Engineer: The target is the small subunit of a P27-family phage terminase from Bacillota, possibly just one domain of it.

Target sequence: MPNPREPINILLAKGRKHLTQEEIQRRMATEPTAPADDIQPPEYLSKKQREEFSALAEELQRIKIIGNVDAGELARYVVAHGFYARYTKLLRTLPKKKRARLRELRAKLAAEEGRAVAAGEEIDDEDVALELERSLALLQDKYFTQCEATARALGLNITSRCKLVIPQEPPVPKSNKFERFRKQAEGE

Starting minibinder, 64 residues: MSQEEIEMEIPELFDELQRLVYMFLYYKAAYKQGKVSAKEFKEAKRYTYDRAKAIRRRLQELLA

Where is the site?

Analyst: The binder's two helices lie against a mostly helical target surface, roughly Phe83 to Pro95 and Glu121 to Gln146. All structures and binding effects here are computed estimates, untested by experiment.

Engineer: What do T48I and A52K do together?

Analyst: Predicted affinity falls sharply. On binder helix 2, Thr48 meets target Val128 and Leu132, while Ala52 sits against target Glu131, Leu132 and Ser135. The variant cannot be placed reliably. Crowding is plausible, but neither swap can be blamed alone.

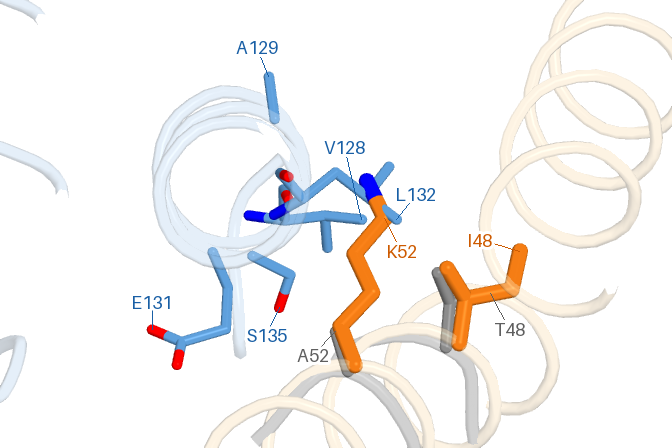
T48I and A52K overlaid on the earlier pose near target Val128, Leu132 and Ser135, with old side chains gray, new ones orange and target residues blue. Each close-up shows one of several predicted models, with close polar atoms joined by dashes; the text counts only contacts that most of the models share.

Engineer: And Q60M?

Analyst: It ranks about the same, so the start remains the working design. Methionine rests against target Leu138 as glutamine does, suggesting either can supply that contact.

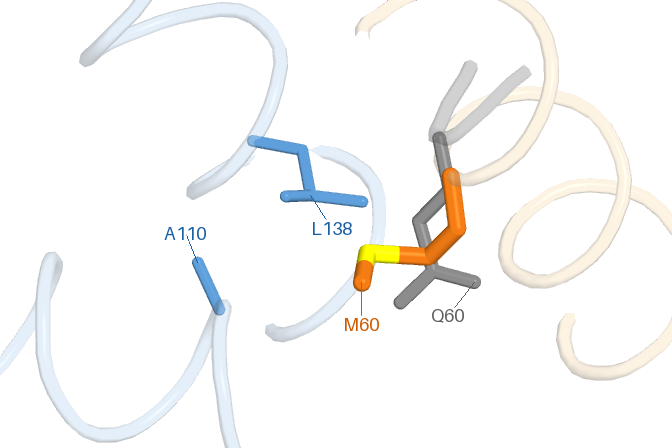
Q60M with target Ala110 and Leu138.

Engineer: How about L17H with K45R?

Analyst: The pair is expected to hurt. On binder helix 1, Leu17 touches target Ser135 and Leu136; histidine reaches further, bringing a polar ring among target leucines. Binder Arg45 keeps lysine's salt bridge to target Asp125 and adds a hydrogen bond to the target's Ile123 backbone. Burying histidine may outweigh the added contacts, though the swaps aren't separated.

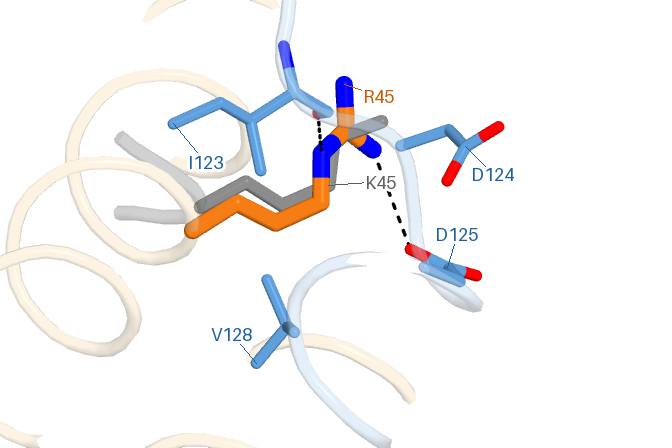
K45R with target Ile123, Asp125 and Val128.

Engineer: What happens with F24V?

Analyst: Predicted affinity holds about level, and the swap isn't kept. Binder Phe24 contacts target Asp125, Val128 and Leu132, whereas valine reaches only Val128. The full ring appears dispensable here.

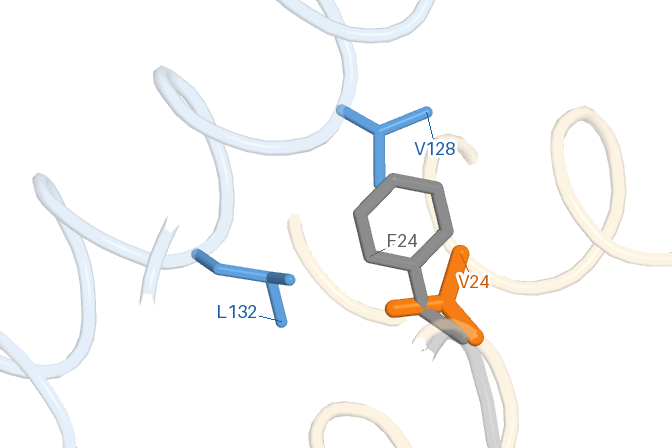
F24V near target Val128 and Leu132, with the old binder overlaid on the new pose.

Engineer: And K45L?

Analyst: Predicted affinity rises, making this the working design. Leucine gives up the salt bridge to target Asp125 but lies against target Asp124, Asp125 and Val128. A nonpolar side chain may suit Val128 better. Binder Lys42 also gains a salt bridge to target Glu122.

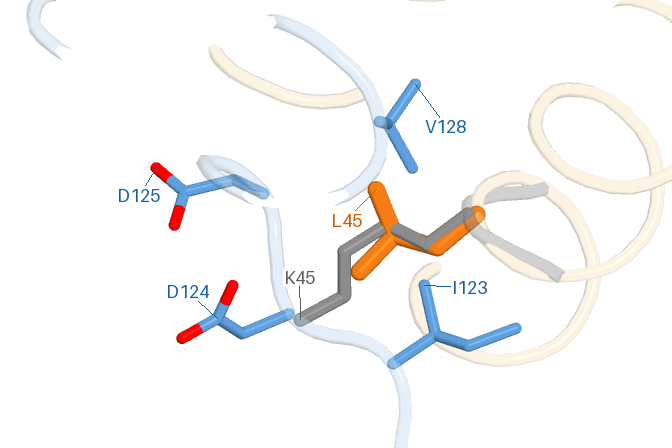
K45L near target Asp124, Asp125 and Val128, with the old binder overlaid on the new pose.

Engineer: With Leu45 in the binder, what does K28T do?

Analyst: That design ranks far worse. Lys28, on binder helix 1, touches target Pro95 and pairs with target Asp125. Threonine, short and uncharged, probably cannot replace that link, although the variant has no dependable placement to inspect.

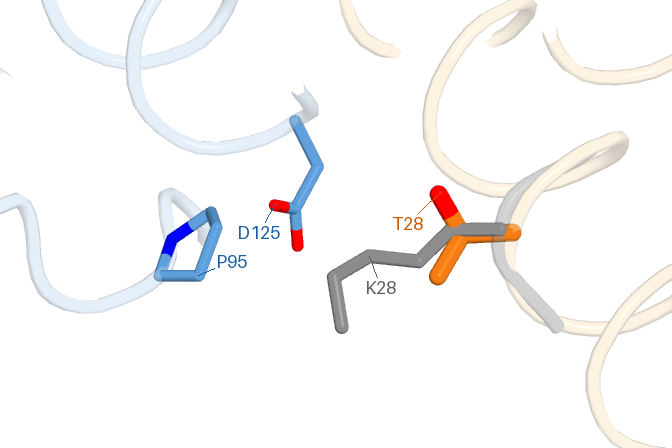
K28T overlaid on the earlier pose near target Pro95 and Asp125.

Engineer: What about L45R?

Analyst: Predicted affinity falls. Arginine keeps leucine's neighbors and hydrogen-bonds to the target's Ile123 backbone, but binder Phe24 loses touch with target Leu94, Ala129 and Leu132. Despite the nearby acids, this position seems to prefer leucine to a positive charge.

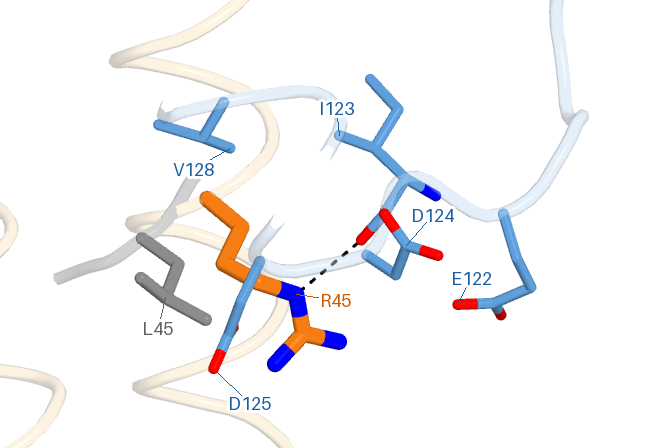
L45R with target Ile123, Asp124, Asp125 and Val128.

Engineer: And V21H?

Analyst: It is expected to hurt badly. Binder Val21 nestles among target Leu90, Leu94 and Leu132. The variant's position is uncertain, but a larger, polar ring likely fits that greasy patch poorly.

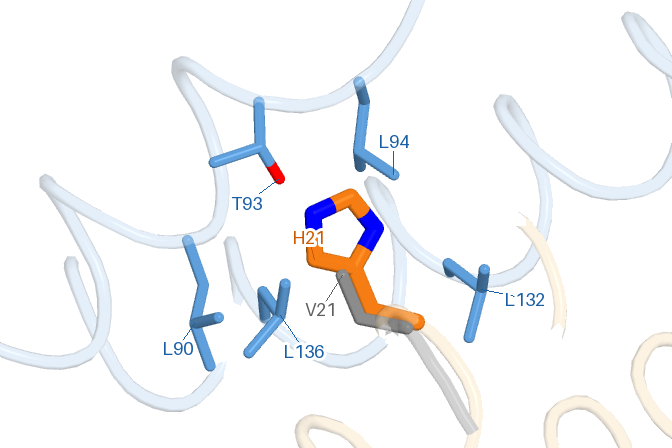
V21H overlaid on the earlier pose near target Leu90, Leu94 and Leu132.

Engineer: How does L17W fare?

Analyst: It ranks far worse, with no trustworthy arrangement of the complex. Binder Leu17 lies against target Ser135 and Leu136, where tryptophan may simply be too bulky.

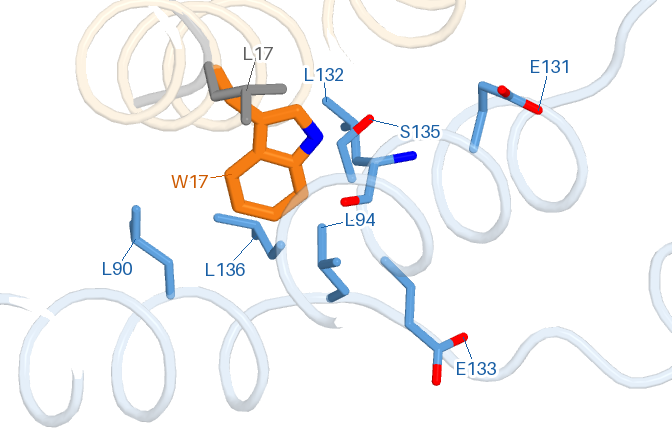
L17W overlaid on the earlier pose near target Leu132, Ser135 and Leu136.

Engineer: What about K42R plus R56I?

Analyst: Predicted affinity falls steeply, and no reliable placement emerges. Binder Lys42 pairs with target Glu122; binder Arg56 pairs with target Glu131 and touches target Ser135 and the like-charged Arg134. K42R preserves charge while R56I removes it, so the latter is the likelier cause, though unproven.

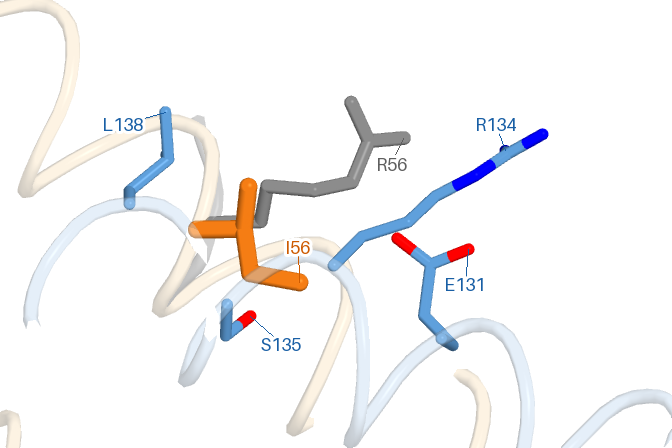
R56I overlaid on the earlier pose near target Glu131, Arg134 and Ser135.

Engineer: And M23I?

Analyst: The ranking is essentially unchanged, so the binder keeps Met23. Neither side chain contacts the target consistently, which probably explains the indifference.

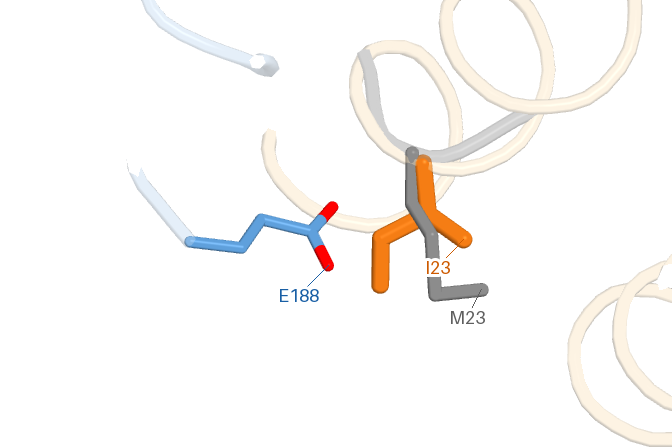
M23I with target Glu188, the old binder overlaid on the new pose.

Engineer: What do L45K and Y49F give?

Analyst: Together they rank worse. Binder Lys45 regains its salt bridge to target Asp125. Binder Phe49 retains tyrosine's contacts with target Ile123, Asp127, Val128 and Glu131, adding Val117. The result fits the earlier preference for leucine, but losing the tyrosine hydroxyl could also matter.

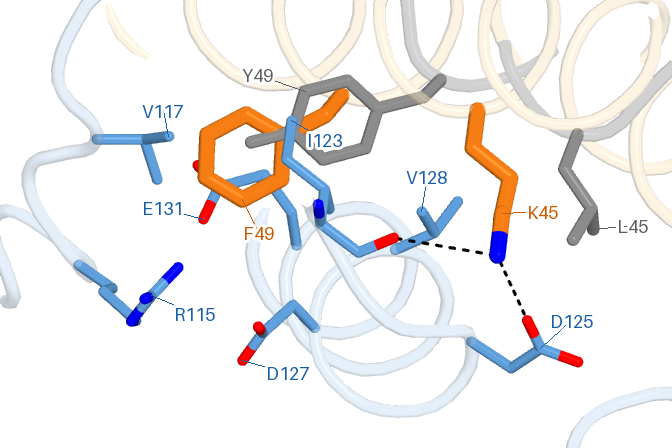
L45K and Y49F with target Ile123, Asp125, Val128 and Glu131.

Engineer: How about L17A with L63V?

Analyst: This pair is expected to hurt. Binder Ala17 only grazes target Leu136 and Leu139, while Val63, near the end of binder helix 2, keeps target Lys142 but loses Leu138. Either loss of nonpolar contact could be responsible.

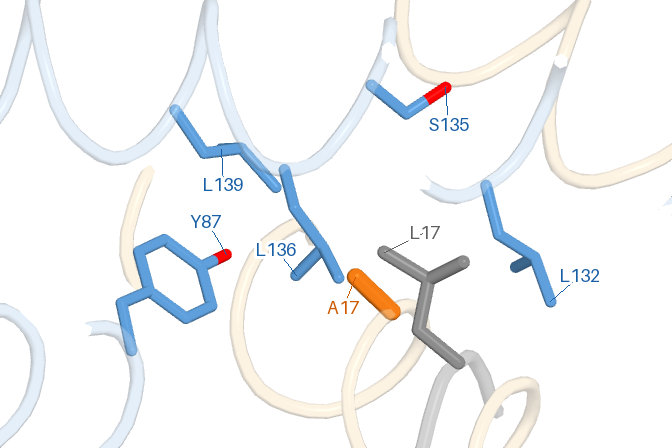
L17A with target Ser135, Leu136 and Leu139.

Engineer: And Q18Y with R56I?

Analyst: The design ranks far worse and cannot be positioned with confidence. Binder Gln18 hydrogen-bonds to target Arg86 and touches target Leu90, a fit tyrosine may disrupt. R56I again removes the charge that pairs with target Glu131, but its own effect isn't isolated.

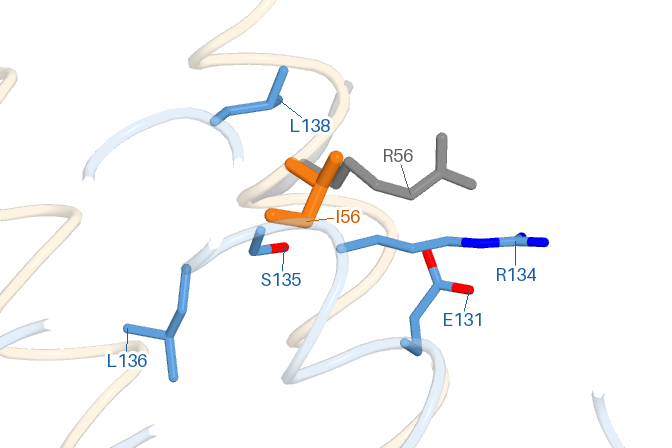
R56I overlaid on the earlier pose near target Glu131, Ser135 and Leu138.

Engineer: What about F14G with L63M?

Analyst: Predicted affinity rises greatly, and this becomes the working design. Binder Phe14 contacts target Arg86, Tyr87, Leu90, Leu136 and Leu139; glycine hardly reaches that patch. Binder Met63 keeps target Lys142 but loses Leu138, and binder Glu7 gains a salt bridge to Lys142. These contacts don't readily explain so large a gain. Removing the ring might relieve crowding, but neither swap earns the credit alone.

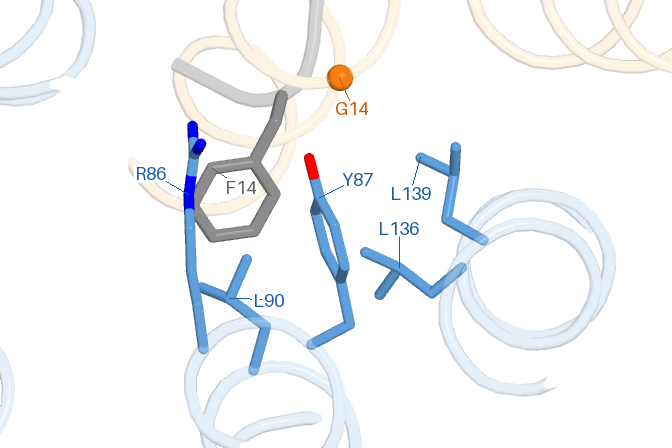
F14G with target Arg86, Tyr87 and Leu139.

Engineer: Which design is best overall?

Analyst: The one carrying F14G, K45L and L63M. It ranks far better than the start, with a confidently predicted interface.

Its sequence: MSQEEIEMEIPELGDELQRLVYMFLYYKAAYKQGKVSAKEFKEALRYTYDRAKAIRRRLQELMA

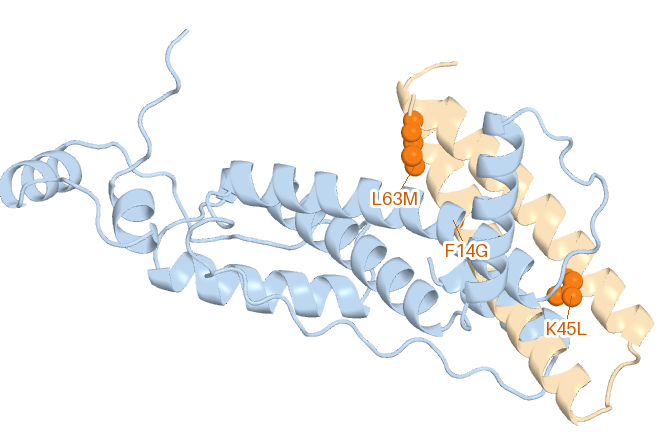
The final complex, with the target pale blue, the binder pale orange and side chains differing from the start as orange spheres.

Engineer: So what does this target want from a binder?

Analyst: The predictions favor moderately sized nonpolar side chains at binder positions 17 and 21, against the target's leucines, and leucine at 45, beside target Val128. They favor binder Lys28 opposite target Asp125. Less certainly, since the evidence comes from paired swaps, they favor binder Arg56 opposite target Glu131, binder Gln18 by target Arg86, small residues at binder 48 and 52, and binder Gly14 together with Met63. In the binder, avoid tryptophan at 17, histidine at 21, threonine at 28 and positive charge at 45.